# Mutating a minibinder against a bacterial CRISPR-associated protein

The target, a bacterial CRISPR-associated protein: MVRQVYSEMERCHSNKNTTWFVTRHAGAQEWAFDEGLKVDQVVDHLDTDEVKKGDIVIGSLPVNMVASLNEKGVRYFHLILQIPREMRGKHLSADRMRSFGARIEEYVVVKRTKKIVDNDINENFAR

The starting binder: SSEEEIEEIAREYEERLRELIEGGYTEEALKRAAVIFRILLNRIEGVPKEVVSEIYDLIYRGRYGEAIERARELAEKYPRFRKAYERLVRVLQ

Predicted structure:
């Protein structure tokens, strides 16, 4: 599955589009190379104004940001990684990322226009 | 990134490169070194993103020696990269 997803990304990649990898982990870049991902830009923080229609973003972004990117025609791939609590904030090697289950999956997030009220368990009000 | 983070990364990768060299995997060590230099350069302020992307492209094309030579040139320009570069290249000699 991971190899199939990477192959799909390669087919969609073009010279005029940028693949962004949003990560602060040094090992994530090594992991991406080992997995065959062609990444054009690696940034700690994504400036969404620089991301254009047709671009690809890989990372662990908040769902509201993903929804905004998707609305612009940007494809989003979520980096899935189960980091043990004692390892959070530490440098992760590519080997550690693999042992923590590192993979990517494509997501589309759609913002709903209606407000959901937490204490209204049995009913949804569309008002 | 801090200089401490760059040095910590270089130390970790030095150990891995040494293991590859001692195991007789010289070509893999060169490939890994090129990847490591690209990773470190991406954390150095003032290095143009186009230059880092050029090194990445060389690595993907299997031109590891050229990527390492480019990294050597950047080590001459960027003192914050030079110390890490020298640590790692010493293992390859």
């Amino acid at each position: 599955m991971v190899r199939q997803v990477y192959s799909e990304m390669e087919r969609c990649h073009s010279n005029k589009n940028t693949t962004w990898f949003v990560t602060r982990h040094a090992g994530a870049q090594e992991w991406a190379f080992d997995e065959g991902l062609k990444v054009d830009q690696v940034v700690d923080h994504l400036d969404t104004d620089e991301v254009k229609k047709g671009d690809i973003v890989i990372g662990s972004l908040p769902v509201n940001m993903v929804a905004s990117l998707n609305e612009k025609g940007v494809r989003y791939f979520h980096l899935i990684l189960q980091i043990p609590r004692e390892m959070r904030g530490k440098h992760l090697s590519a080997d550690r990322m693999r042992s923590f289950g590192a993979r990517i999956e494509e997501y589309v997030v759609v913002k709903r226009t209606k407000k959901i009220v937490d204490n209204d368990i049995n009913e949804n009000f569309a008002r | 990134s801090s200089e401490e983070e760059i040095e910590e990364i270089a130390r970790e990768y030095e150990e891995r490169l040494r293991e590859l060299i001692e195991g007789g995997y010289t070509e893999e060590a060169l490939k890994r070194a090129a990847v490591i230099f690209r990773i470190l350069l991406n954390r150095i302020e003032g290095v143009p993103k186009e230059v880092v992307s050029e090194i990445y492209d060389l690595i993907y094309r299997g031109r590891y020696g050229e990527a390492i030579e480019r990294a050597r040139e950047l080590a001459e320009k960027y003192p914050r990269f030079r110390k890490a570069y020298e640590r790692l290249v010493r293992v390859l000699q």

All structures and binding outcomes here are computed, and none has been measured.

## I39M

Is I39M expected to benefit engagement of the target?

Prediction: No, it is detrimental, so the starting design remains the incumbent, the best so far. On binder helix 1's neighbor, helix 2, I39 rests against the target's helical residues A26, Q29 and E30. The methionine mutant has no reliable pose, suggesting that a compact, branched side chain fits better than a long, flexible one.

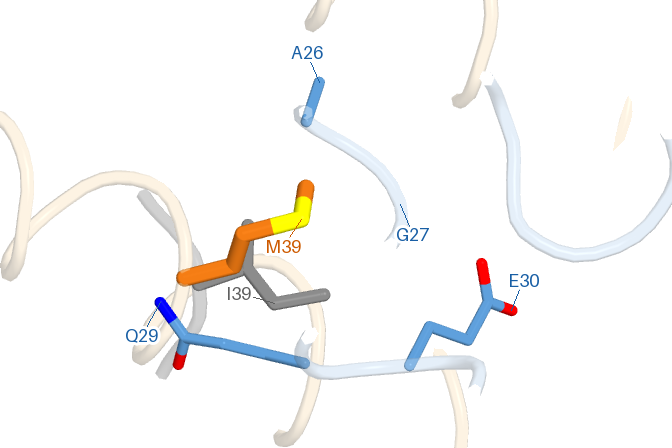
I39M beside target A26, Q29 and E30, with the old side chain gray, the new orange and target residues blue. The close-ups each come from a single predicted structure, whose polar contacts are dashed; the text counts only contacts that most of the models share.

## R43W

With R43W, would the modelled complex be more or less stable?

Prediction: About equally stable, and the incumbent stays. On helix 2, R43 hydrogen-bonds to the backbone of target R24, whereas tryptophan leans on target A26. Binder E12 gains a hydrogen bond to target H91, and binder N42 switches partners from target V42 to Q29. Gains and losses may cancel.

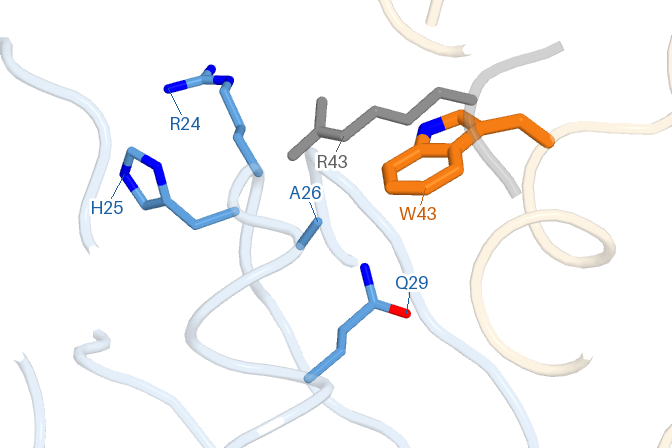
R43W near target R24, H25 and A26.

## Y13F

Does Y13F tend to improve or spoil predicted binding?

Prediction: It tends to spoil it. Y13, on helix 1, lies against target E30 and hydrogen-bonds to it. Phenylalanine keeps the ring but lacks the hydroxyl, and its complex is uncertain, so that bond probably matters.

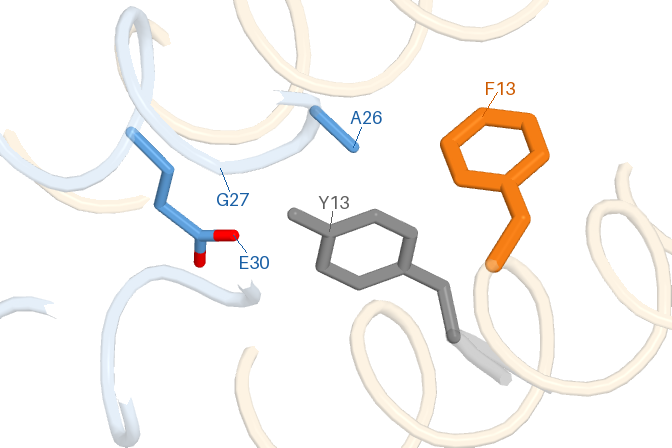
Y13F near target A26, G27 and E30.

## Y60E

After Y60E, does computed binding go down?

Prediction: Yes, it goes down. Y60, on helix 3, lies against target K38. Glutamate could in principle pair with that lysine, but no dependable pose emerges. A ring against the lysine's hydrocarbon stem seems more useful than an opposite charge.

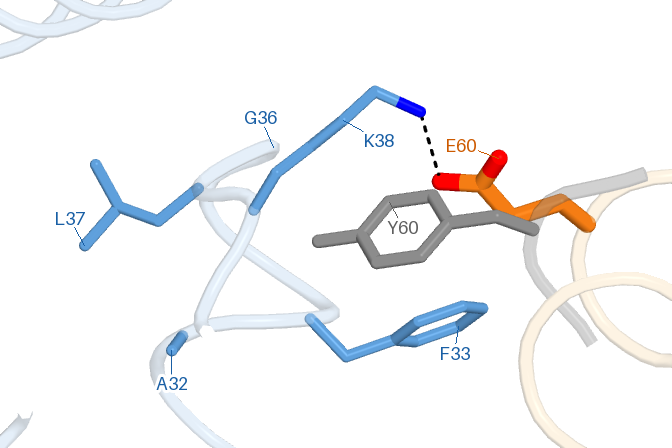
Y60E near target F33 and K38.

## R16Y

Is the R16Y mutant predicted to bind more strongly than the incumbent?

Prediction: No, far more weakly. R16, on helix 1, forms a salt bridge with target E30. Tyrosine cannot supply the positive charge, which may explain why this mutant cannot be placed with confidence.

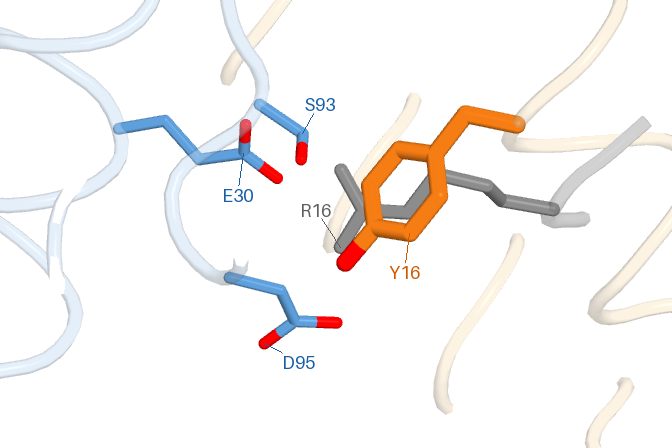
R16Y near target E30, S93 and D95.

## V35A

Can V35A be regarded as beneficial in the modelled complex?

Prediction: No, it is highly detrimental. V35, on helix 2, nestles against target E30 and F33. With alanine there is no settled pose, plausibly because the smaller side chain leaves a gap against the target helix.

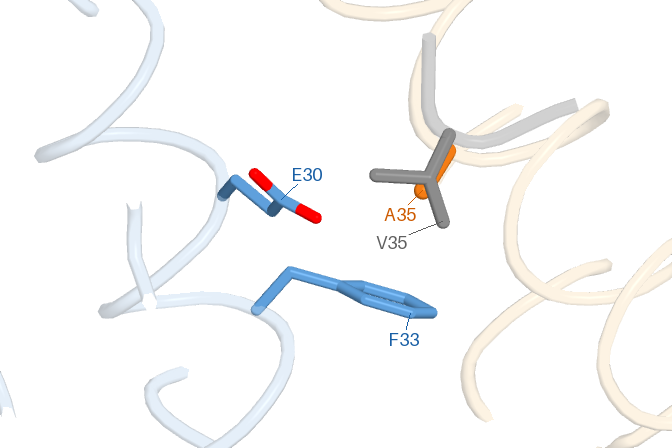
V35A beside target E30 and F33.

## Y56M

If Y56M goes in, is the computed complex more or less stable?

Prediction: About equally stable, so it is not kept. On helix 3, Y56 hydrogen-bonds to the backbone of target L37 and covers K38 and V39. Methionine only grazes target F33, and binder V35 loses touch with target E30. Binder Y60 gains a hydrogen bond to the target's V39 backbone, perhaps compensating.

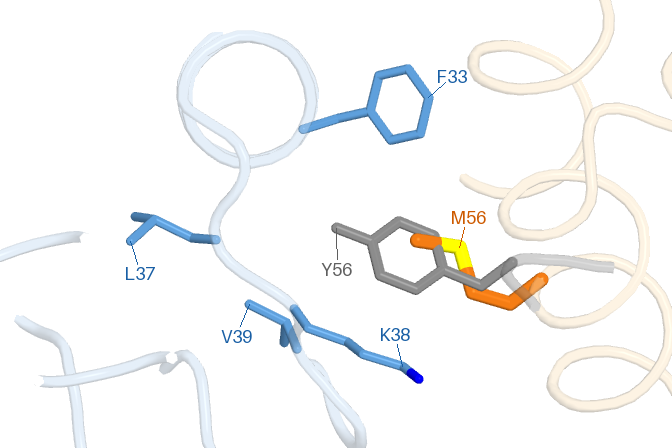
Y56M near target F33, L37, K38 and V39.

## E5H

Should we expect E5H to improve or spoil binding?

Prediction: It seems to do neither, and is left behind. E5, on helix 1, has no lasting target contact, and histidine merely brushes target R24. Binder Y56 gains a hydrogen bond to the target's V39 backbone, but position 5 itself appears peripheral.

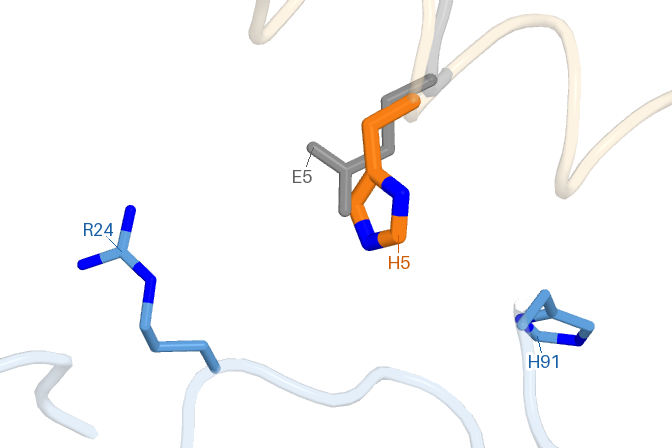
E5H near target R24 and H91.

## Y13D

Does predicted binding fall after Y13D?

Prediction: Yes, it falls sharply. Aspartate removes both the ring and the hydroxyl that meet target E30, and the pose becomes unreliable. Placing a negative charge near that glutamate may be why it fares worse than phenylalanine.

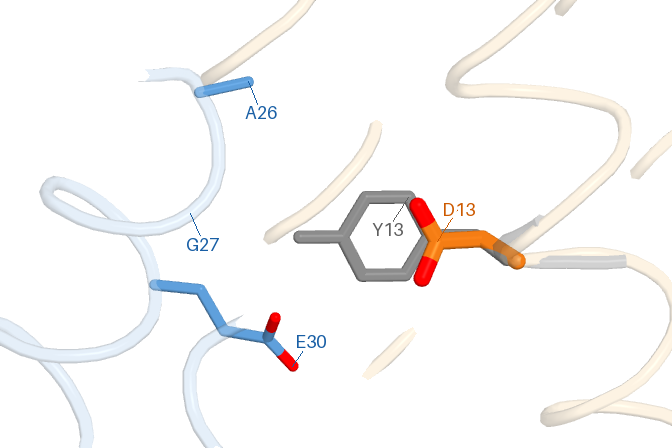
Y13D laid onto the earlier design's pose, near target A26 and E30.

## R38T

Is the R38T mutant a stronger binder than the incumbent, as modelled?

Prediction: No, equivalent, and the incumbent stands. R38, on helix 2, hydrogen-bonds to target Q29, while the shorter threonine makes no persistent contact. Binder N42 also loses its bond to the target's V42 backbone. The contacts do not explain why these losses cost so little.

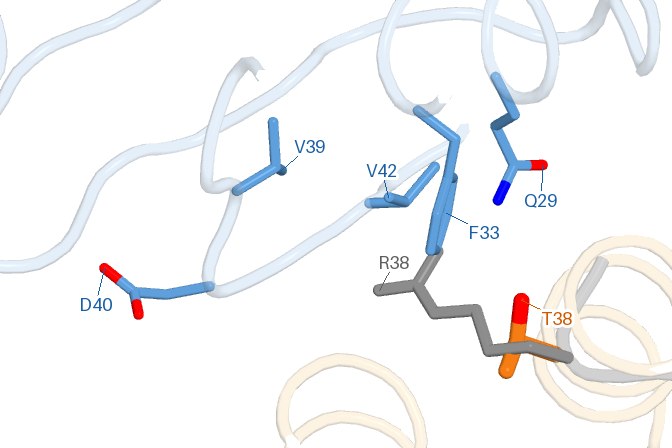
R38T near target Q29, F33 and V39.

## Y60W

Is Y60W expected to help the binder engage the target?

Prediction: Yes, it is beneficial, and this mutant becomes the incumbent. Where tyrosine meets only target K38, tryptophan spreads across F33, G36, L37 and K38. Binder Y56 also gains a hydrogen bond to the target's V39 backbone. The larger ring probably buries more surface where the target helix gives way to a loop.

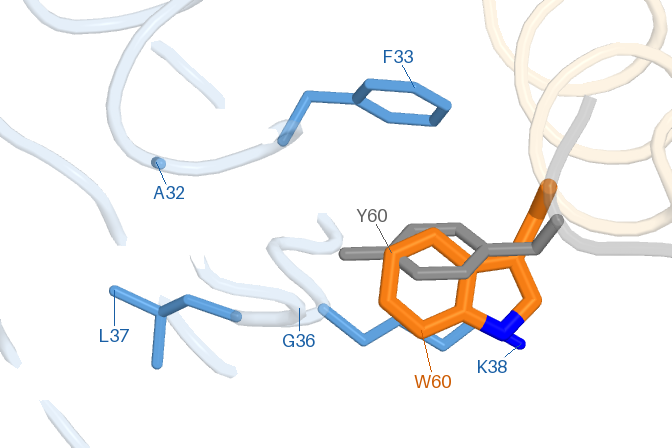
Y60W beside target F33, G36, L37 and K38.

## R16N

Would R16N make the modelled complex more or less stable?

Prediction: Much less stable. Short, neutral asparagine cannot reproduce the salt bridge to target E30, and no trustworthy pose results. Together with R16Y, this suggests that polarity alone cannot replace arginine's charge and reach.

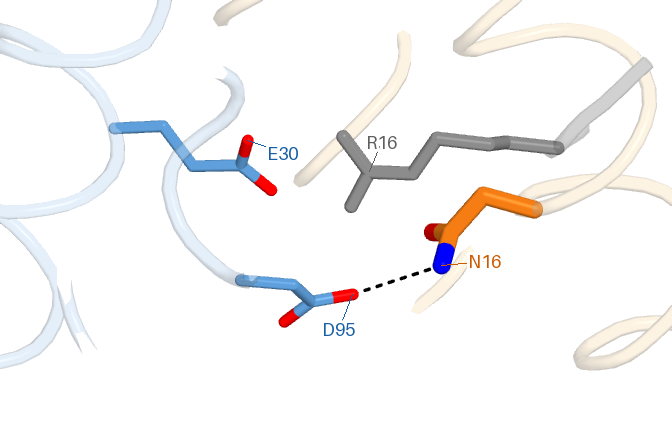
R16N near target E30 and D95.

## W60K

Does W60K tend to improve or spoil computed binding?

Prediction: It spoils it badly. Lysine gives up the broad ring lying on target F33 through K38 and brings a like charge toward K38, leaving the pose in doubt. Since glutamate also loses here, the missing aromatic surface is probably part of the cause.

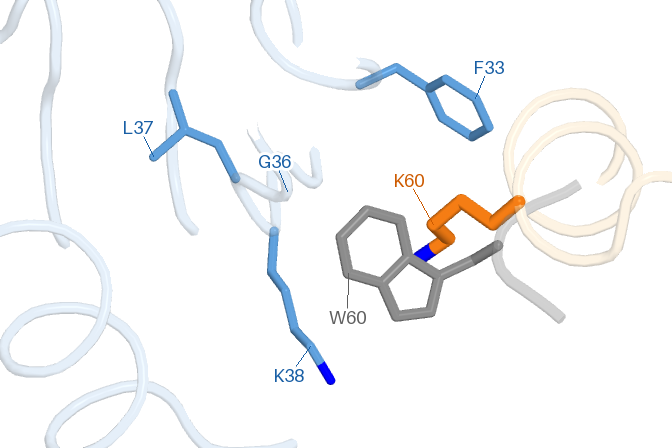
W60K near target F33, G36, L37 and K38.

## Y56R

After Y56R, does predicted binding go down?

Prediction: No, it goes up, and Y56R joins Y60W in the incumbent. Tyrosine covers target K38 and V39 and bonds to the V39 backbone. Arginine instead lies along target D40, forming a salt bridge and a hydrogen bond to its backbone. Binder W60 trades target G36 and L37 for V39. Pairing with the loop's acid plausibly provides what neither tyrosine nor methionine can.

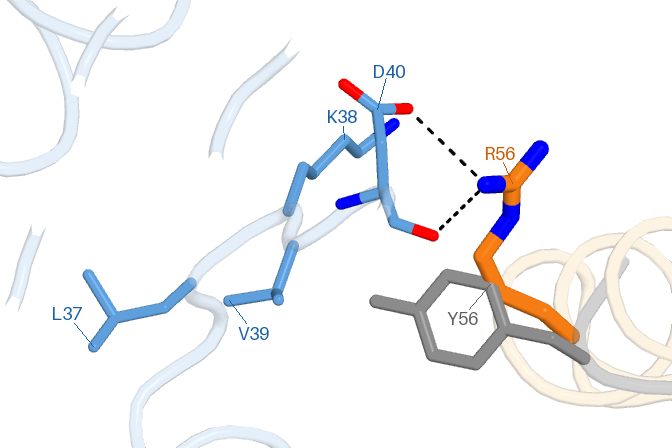
Y56R near target K38, V39 and D40.

## N42L

Is the N42L mutant expected to bind more strongly than the incumbent?

Prediction: No, more weakly. N42, on helix 2, hydrogen-bonds to the backbone of V42 in a target strand. Leucine presses on target V39, D40 and V42, and the binder shifts. Binder R56 loses its salt bridge and hydrogen bond to target D40, binder I39 leaves target A26, and binder E5 approaches the like-charged target D44. New hydrogen bonds to target Q29 and T23 apparently cannot compensate. R38T loses the V42 bond without penalty, so the shift may be the larger problem.

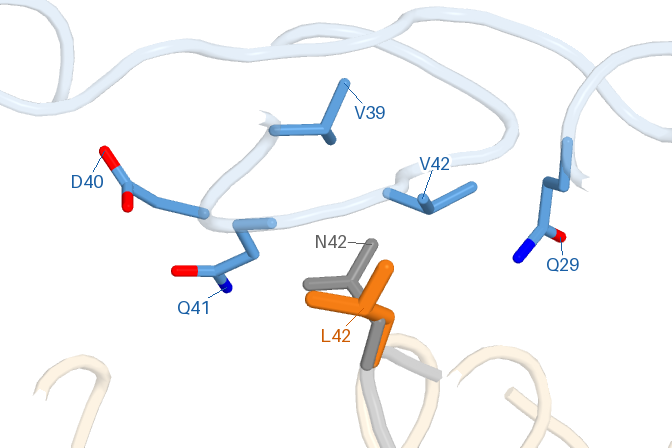
N42L near target V39, D40 and V42, with the old binder laid onto the new pose.

## V35L

Can V35L be regarded as beneficial for predicted engagement?

Prediction: Yes, it is beneficial, and it is carried forward. Leucine touches the same target residues as valine, E30 and F33, so no new partner explains the gain. Given the loss with alanine, the likely reason is that a larger hydrophobic side chain fills this space better.

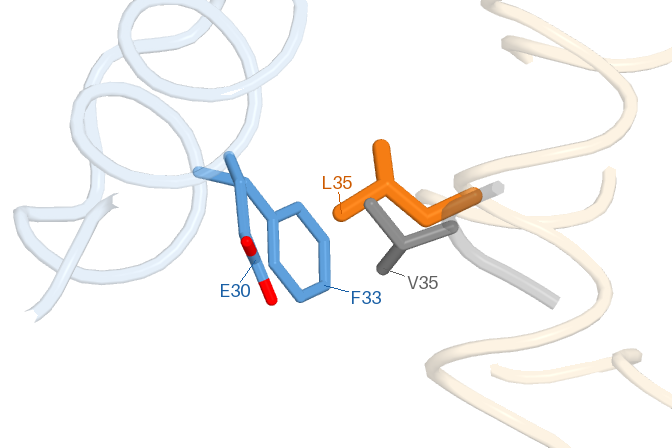
V35L beside target E30 and F33.

## What this target wants

The best design combines V35L, Y56R and Y60W. It is predicted to bind far better than the start, with a confidently modelled interface.

Its sequence: SSEEEIEEIAREYEERLRELIEGGYTEEALKRAALIFRILLNRIEGVPKEVVSEIRDLIWRGRYGEAIERARELAEKYPRFRKAYERLVRVLQ

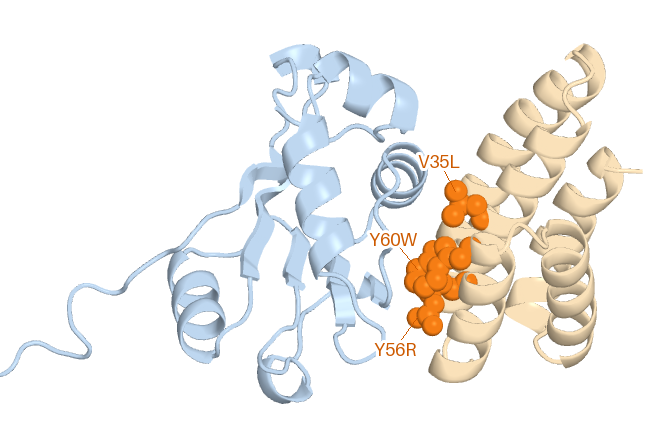
The final complex, with the target pale blue, the binder pale orange and the mutated side chains as orange spheres.

The predictions favor matching the target's acids with suitable partners. Target E30 takes a hydrogen bond from binder Y13 and a salt bridge from binder R16, while target D40 suits arginine at binder position 56. Binder R32 also pairs with target E30 and D34, though it is untested.

They also favor well-fitted nonpolar surface: leucine at binder position 35 against target E30 and F33, isoleucine at 39 against target A26 and Q29, and tryptophan at 60, which ends up on target K38 and V39. At binder position 42, asparagine is preferred to leucine. Positions 5, 38 and 43 tolerate the mutations tried.

The changes the predictions disfavor are removing the binder's hydroxyl at 13 or positive charge at 16, shrinking 35, putting methionine at 39 or leucine at 42, and replacing the ring at 60 with a charge of either sign.